# Changing a minibinder against BcsS, round by round

The starting design was a 76-residue minibinder with three strands and a helix, set against the cellulose biosynthesis protein BcsS from Methylobacterium. All structures and outcomes here are computed predictions, untested by experiment.

Target sequence: MGPIGFGPVETRIGGRLQGEIWARLSEDTLATVTVVLGSARWDAYARISAGYRLFGAYLGPEAAVYADRTGYGKWSLGIHATDFGFGDFRFRLSGGCSYESETHRLGPYVSVATWVPL

Starting design: QEDDDVEIGFANAFGIEIEDGDKKFSFSFKSKGGKKPRLQVEIDVDPDDSDDALDDLIESLFKAMKLLKKIKKLLK

A model of the two together, with the target as the first chain:
């Protein structure tokens, strides 16, 4: 089982816990700090992002770090668009480049989230 | 007036995650300082040389939206 495969290697299921602080620094500027803990890999993820209101969304850069308890670590830089939508659905889309600290490899990432109010 | 433009808040979420090598799905209940919780799905991929990763992401997103609609109806 290789660490370099992007195909299925092993399926893991776990719990997820997220905390977020957000600040609207002006009418057009949104900044966030997000921390996620997961038990599928016993890992942590932290992200900082800033967005400026454009085209019906907040758009701007993001940076993140990821680490698990095996010592694997990853740094990410990218762009995001958040809080846009259709109907009841709102979305966040982001993508960029990640750097694996142990292997010195660069790779792309893409993330999408959607949510609805209850 | 100098503080009128600054607003700070907190959000938290809990849920499950499923990880399959190059792809992670997360389903969460998210609270944002209020009475209206949200159902959220997040899909994360590290695309490789294969040309199918983004198409699969889009398909998964539409499936997640259908799931969220069904769950929302069940909770009403």
């Amino acid at each position: 089982m290789g660490p370099i495969g992007f195909g299925p290697v092993e399926t893991r299921i776990g719990g997820r816990l997220q905390g977020e602080i957000w600040a609207r620094l002006s009418e057009d500027t949104l900044a966030t700090v997000t921390v996620v803990l997961g038990s599928a890999r016993w890992d942590a993820y932290a992200r900082i992002s800033a967005g400026y209101r454009l085209f019906g969304a907040y758009l701007g850069p993001e940076a993140a770090v990821y680490a698990d308890r095996t010592g694997y670590g990853k740094w990410s830089l990218g762009i995001h668009a958040t809080d846009f939508g259709f109907g009841d659905f709102r979305f966040r889309l982001s993508g960029g480049c990640s750097y694996e600290s142990e292997t010195h490899r660069l790779g792309p990432y893409v993330s999408v989230a959607t949510w609805v109010p209850l | 007036q100098e503080d009128d433009d600054v607003e700070i808040g907190f959000a938290n979420a809990f849920g499950i995650e499923i990880e399959d090598g190059d792809k992670k799905f997360s389903f969460s209940f998210k609270s944002k300082g209020g009475k209206k919780p949200r159902l959220q799905v997040e899909i994360d991929v590290d695309p490789d040389d294969s040309d199918d990763a983004l198409d699969d992401l889009i398909e998964s997103l539409f499936k997640a939206m259908k799931l969220l609609k069904k769950i929302k109806k069940l909770l009403k």

The binder's first strand paired with the target's backbone from R12 to R24, and its third strand from V110 to L118. Its second strand added mostly polar contacts, while its helix covered a hydrophobic patch formed by the target's F89, F91, V110, V112 and V116. Each round changed the binder in the best design so far and was compared with that design.

## Round 1: E7L+D44P+L75R

This variant ranked far lower. In the N-terminal loop, L7 kept its backbone bond to the target's R24 but left W22. The third strand lost the hydrogen bond from D44 to the target's S111, while helix residue R75 still touched the target's L118. Proline lacks a backbone NH and suits strands poorly, making D44P a plausible culprit.

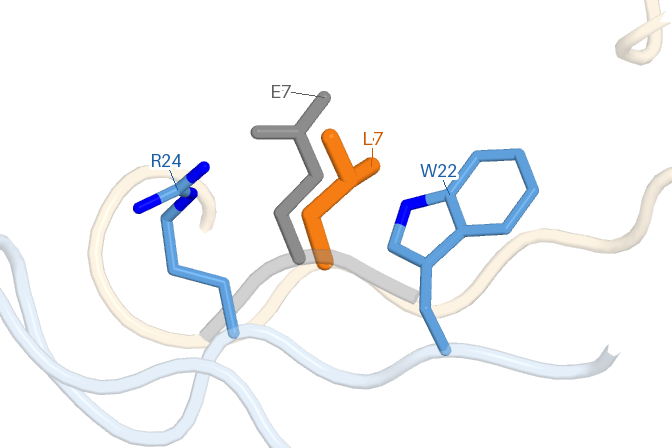
E7L near the target's W22 and R24, with the old side chain gray, the new one orange and target residues blue. Here and below, any dashes link polar atoms that lie close in one sampled model; the text follows the consensus of the predictions, so the two can differ.

## Round 2: V6E+I8F+R38K

The ranking hardly moved. Loop residue 6 gave up the target's L25, and first-strand residue 8 traded the target's A23 for I21. On the third strand, K38 stayed against the target's W115 and also reached V116 and P117, with no net benefit.

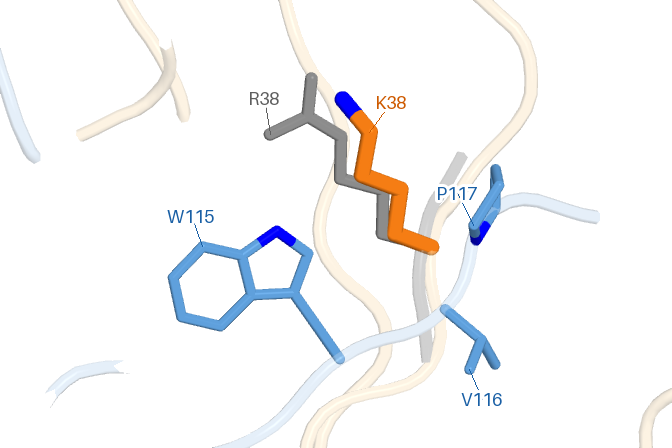
R38K beside the target's W115, V116 and P117.

## Round 3: I8F+A11S+R38K

This combination ranked level with the start. F8 lay against the target's A23, as isoleucine had, and K38 touched the target's W115 and V116. The hydroxyl of first-strand S11 added a hydrogen bond to the target's E20, to no evident advantage.

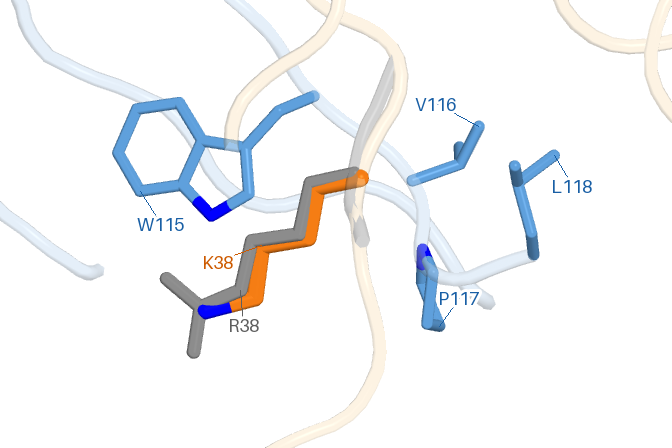
R38K with the target's W115 through L118.

## Round 4: E7G+I8F+I16L

Predicted binding was about the same. G7 lost the target's W22 but kept the backbone bond to R24, suggesting that the glutamate side chain was dispensable. F8 again met the target's A23, and first-strand residue 16 stayed at the margin of the interface.

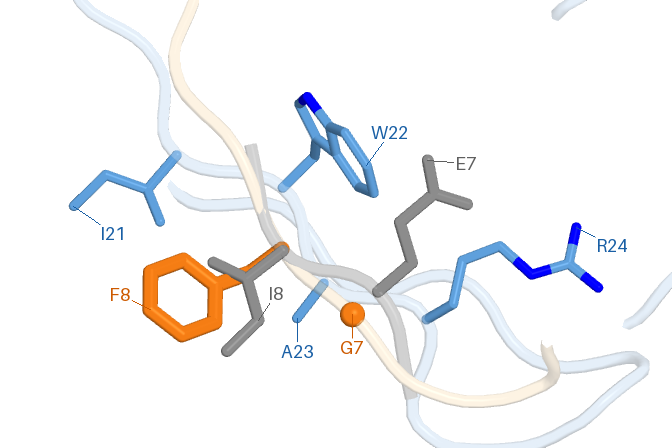
E7G and I8F alongside the target's I21 through R24.

## Round 5: D5A+I16M+R38Q

The design ranked neither higher nor lower. Loop residue 5 and strand residue 16 only grazed the target before and after. Neutral Q38 rested on the target's W115 and V116, so a positive charge seemed unnecessary there.

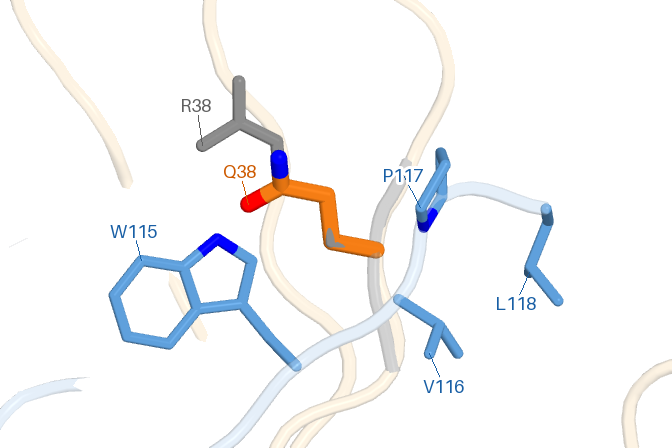
R38Q next to the target's W115 through L118.

## Round 6: D3Y+E7P+F27Y

These changes gave a better predicted binder and were carried forward. D3 had made no lasting contact, but Y3 nestled against the target's W22, L30 and D83 and hydrogen-bonded to its E20. Tyrosine suits such a mixed surface, offering a ring for the hydrophobic residues and a hydroxyl for the acid. The binder's E2 also engaged the target's D83 and W115.

P7 kept the backbone bond to the target's R24 and may have stiffened the loop, while second-strand residue 27 stayed out of the interface. The newly anchored N-terminus probably explained the gain, though no change was tested alone.

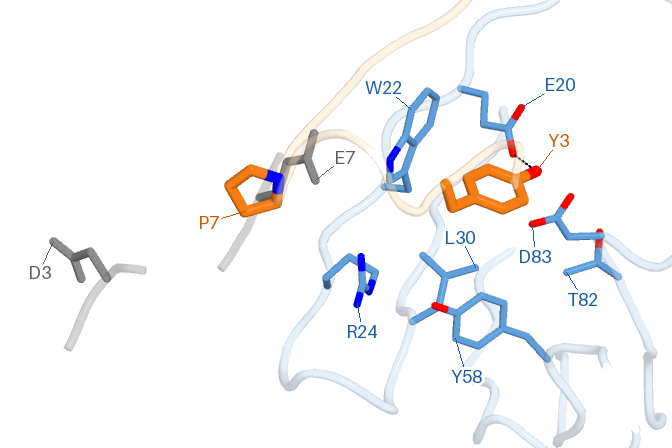
D3Y and E7P near the target's E20, W22, R24, L30 and D83, with the old binder laid onto the new pose.

## Round 7: I16E+I18D+P47S+M65Q

The variant was a much poorer predicted binder and could not be placed reliably on the target. Previously, first-strand I18 had touched the target's I13, loop residue P47 its P108 through V110, and helix residue M65 its F89 and F91. Making these and the marginal I16 polar may have weakened the interface, the fold or both.

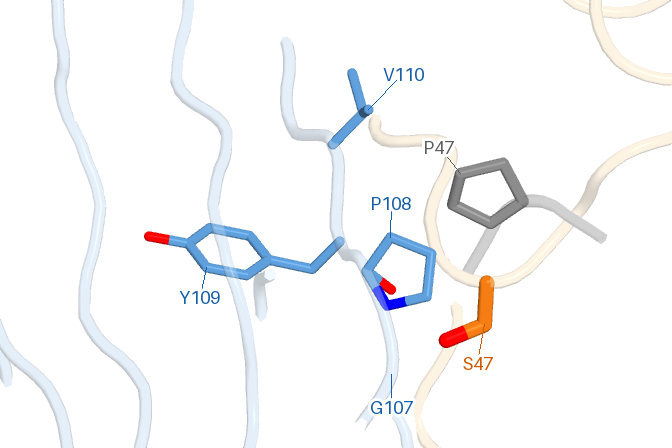
P47S near the target's P108, Y109 and V110, with the variant laid onto the earlier design's pose.

## Round 8: Q1M+Y3L+D4E+P37D

The ranking fell sharply. L3 retained only the target's W22, and E4 lost the aspartate's salt bridges to the target's R24 and R53 and its hydrogen bond to Y58. The binder's first two residues let go as well, so even keeping the charge at position 4 did not preserve this anchor. On the third strand, D37 kept its backbone bond to the target's L118 but lost proline's nonpolar contact.

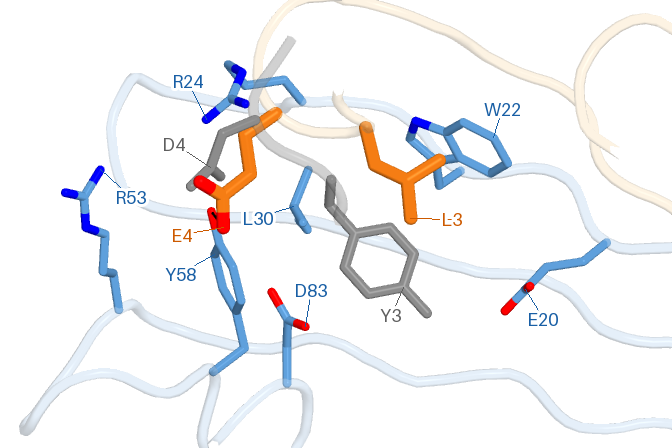
Y3L and D4E among the target's E20, W22, R24, R53 and Y58.

## Round 9: Q1T+A11L+G15D+R38L

This set ranked far lower. L11 touched the target's L17 and D15 formed a salt bridge with its R16, but both lost their backbone pairing, suggesting that larger side chains displaced the first strand. The binder's T1 and E2 lost hold of the target's D83, while L38 remained on the target's W115.

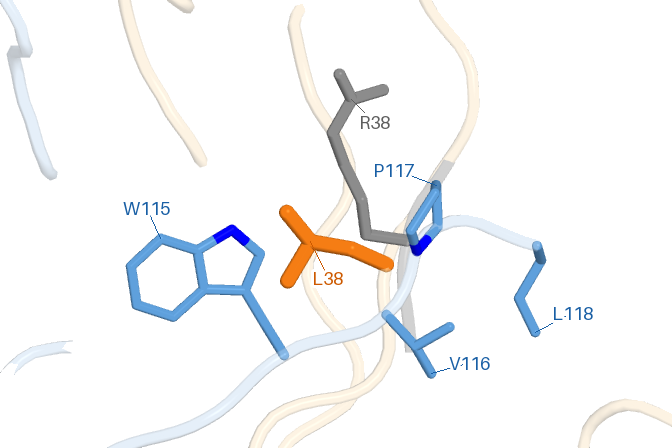
R38L by the target's W115 through L118.

## Round 10: Y3Q+G21I+D22R

A much poorer predicted binder resulted. Q3 made none of tyrosine's contacts, and the binder's E2 detached too, consistent with the ring anchoring that loop. I21 and R22, in the binder's turn after the first strand, made no lasting target contact, although replacing glycine could have strained the turn.

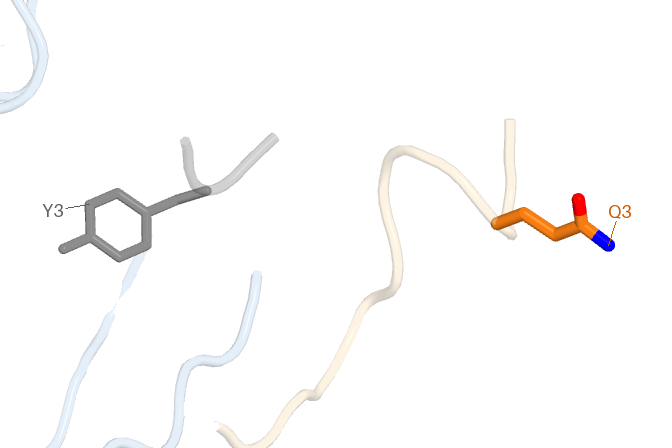
Y3Q, with the old binder laid onto the new pose and no target residue close enough to draw.

## Round 11: Q1N+V6E+V41A+K76N

This variant ranked higher and became the best design so far. Where Q1 had simply touched the target's D83, N1 bonded to it through the backbone and leaned on the target's R90, perhaps securing the terminus. Third-strand A41 kept its pairing with the target's T114, while E6 and C-terminal N76 only brushed the target. The credit could not be assigned to one change.

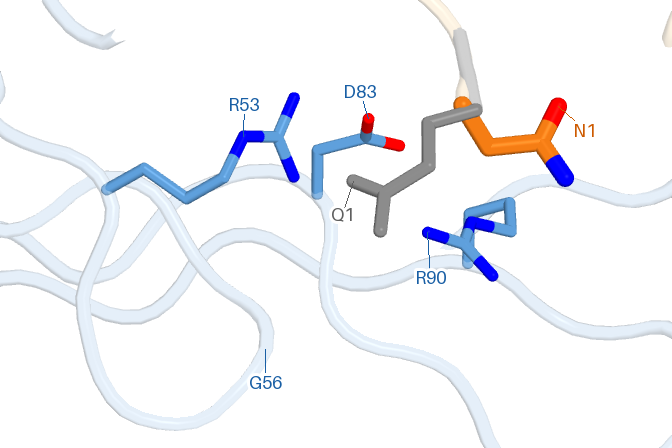
Q1N with the target's R53, D83 and R90.

## Round 12: Q40R+V45K+L54F

The ranking was essentially unchanged. On the third strand, R40 kept glutamine's contacts with the target's Q18 and W115, despite sitting near the like-charged R16. K45 preserved backbone pairing with the target's V110 but lost the side-chain contact, and helix residue 54 lost its faint touch there.

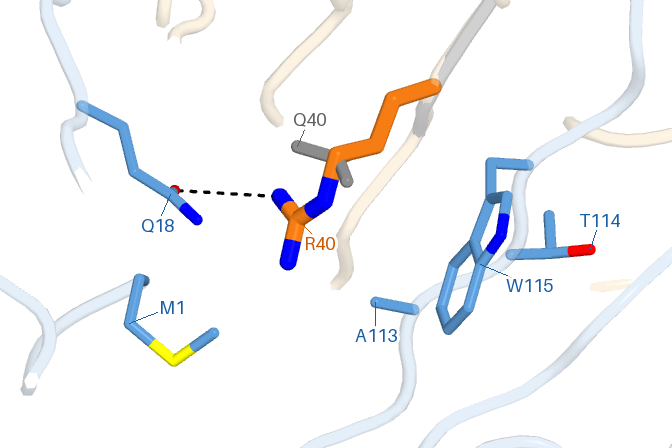
Q40R near the target's Q18 and W115.

## Round 13: F10Q+L57E+L68F+L75F

The design ranked much lower. On the helix, E57 abandoned the target's V110 and V112, a surface ill suited to a charge, and F75 lost the target's L118. F68 added the target's V116 to its F89 contact, and first-strand Q10 reached the target's I21. Neither apparently offset the weaker helix contacts and a loosened N-terminus.

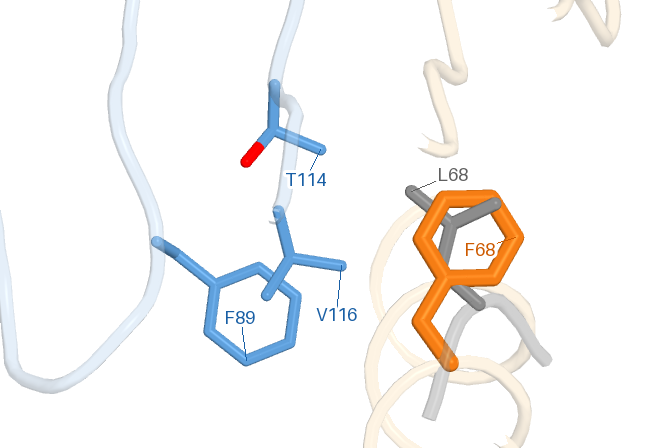
L68F beside the target's F89, T114 and V116.

## Round 14: E17L+Q40E+I43L

Predicted binding held roughly steady. First-strand L17 gave up a salt bridge to the target's R16 and hydrogen bonds to S39 and A40, but kept pairing with G14. Removing a negative charge near the target's D43 may have compensated. On the third strand, E40 lost its bond to the target's Q18, and L43 covered the target's V112 as isoleucine had.

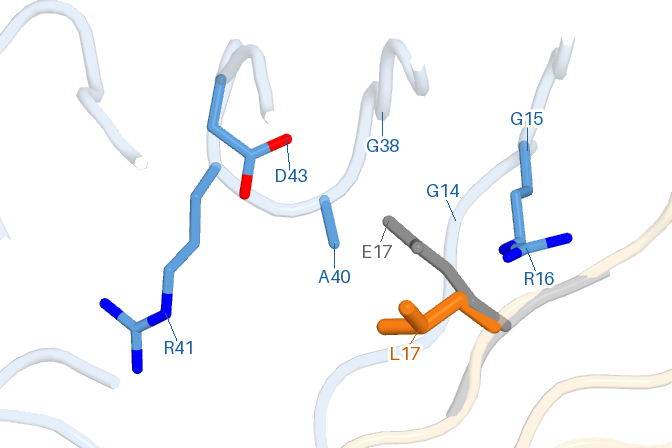
E17L amid the target's G14, R16, A40 and D43.

## Round 15: G9F+I43M+L61W

This was a poorer predicted binder. First-strand F9 gained side-chain contact with the target's W22, while the binder's Y3 lost its bond to the target's E20, suggesting competition for space. M43 stayed on the target's V112. The bulkier helix residue W61 kept the target's F91 and V112 but lost T114.

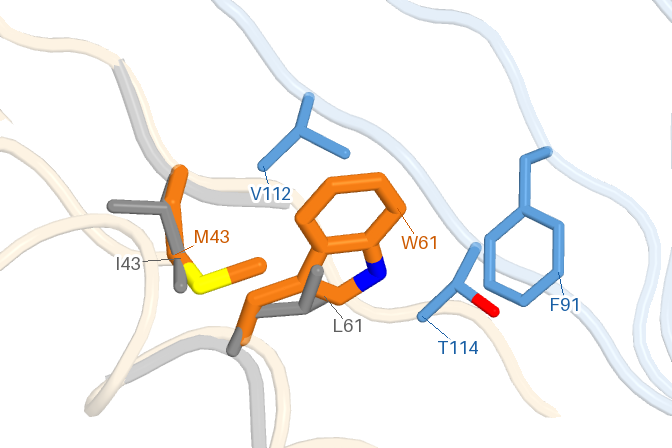
L61W and I43M against the target's F91, V112 and T114.

## Round 16: Y3P+I8F+D46P

The variant ranked lower. P3 still touched the target's Y58 and D83 but lost E20, W22 and L30. Loop residue P46 could not replace the aspartate's salt bridge to the target's K74. F8 stayed on the target's A23 and had been tolerated before, so the prolines were the likelier cause.

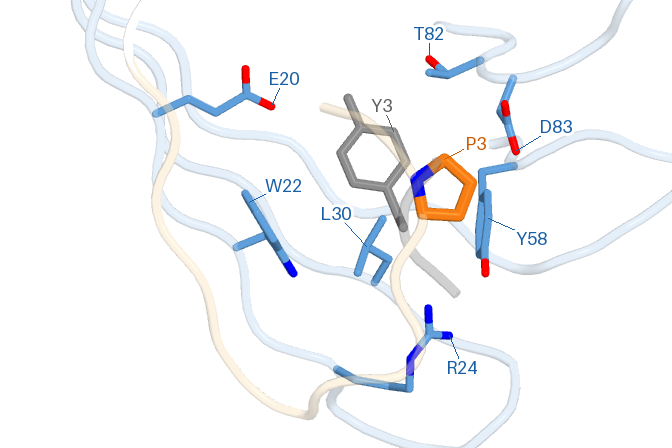
Y3P near the target's E20, W22, L30, Y58 and D83.

## Round 17: E2F+D4L+P7L

Here the ranking dropped. F2 lost the target's D83 and W115, L4 lost the target's R24, R53 and Y58, and the binder's Y3 slipped off the target's E20 and W22. L7 kept its backbone bond. Hydrophobic side chains apparently could not replace the loop's polar network.

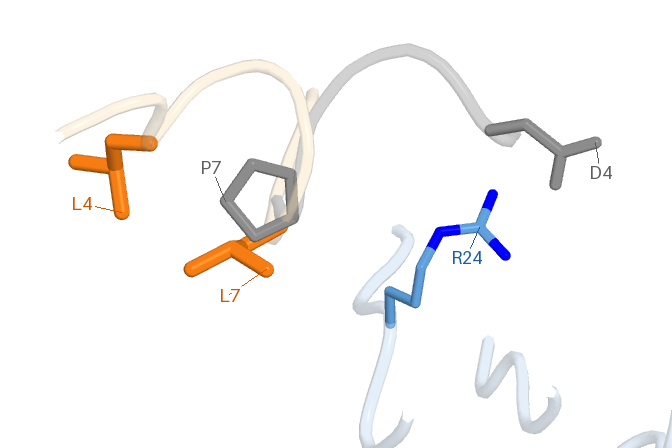
D4L and P7L near the target's R24, with the old binder laid onto the new pose.

## Round 18: N12Y+R38M+D44H

This design ranked about the same. First-strand residue 12 remained peripheral, and M38 spanned the target's W115 through P117. H44 swapped the hydrogen bond to the target's S111 for close contact with Y109 and S111. That suggested the proline in round 1, if responsible, had done harm through the backbone rather than by removing this bond.

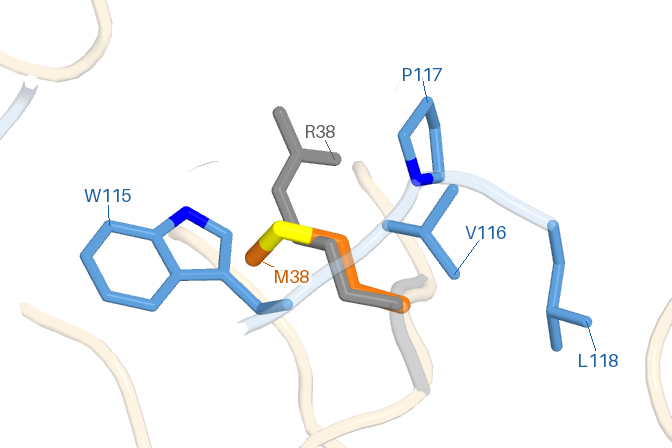
R38M alongside the target's W115 through L118.

## The final design and what the target favors

The best design overall came from round 11 and carried Q1N+D3Y+V6E+E7P+F27Y+V41A+K76N. It was a better predicted binder than the start, with a confidently modelled interface.

Final design: NEYDDEPIGFANAFGIEIEDGDKKFSYSFKSKGGKKPRLQAEIDVDPDDSDDALDDLIESLFKAMKLLKKIKKLLN

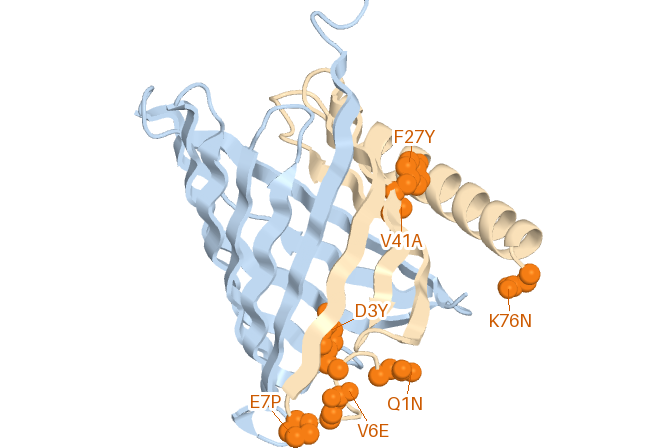
The final complex, with the target pale blue, the binder pale orange and side chains that differ from the start as orange spheres.

The predictions favor a binder that pairs with both target strands and anchors its N-terminus. That anchor used N1 and E2 at the target's D83, tyrosine at position 3 against the target's W22 and L30, and D4 at the target's R53. Every variant that replaced Y3 or D4 ranked lower, though always alongside other changes.

Along the strands, the predictions favor small residues at binder positions 9, 11 and 15 and a hydrophobic one at 43, with more freedom at 8, 17, 38 and 40. On the helix, they favor keeping L57, L61 and M65 over the target's F89, F91, V110 and V112. They argue against making that face polar, putting proline within the third strand, or gaining a side-chain contact at the cost of backbone pairing.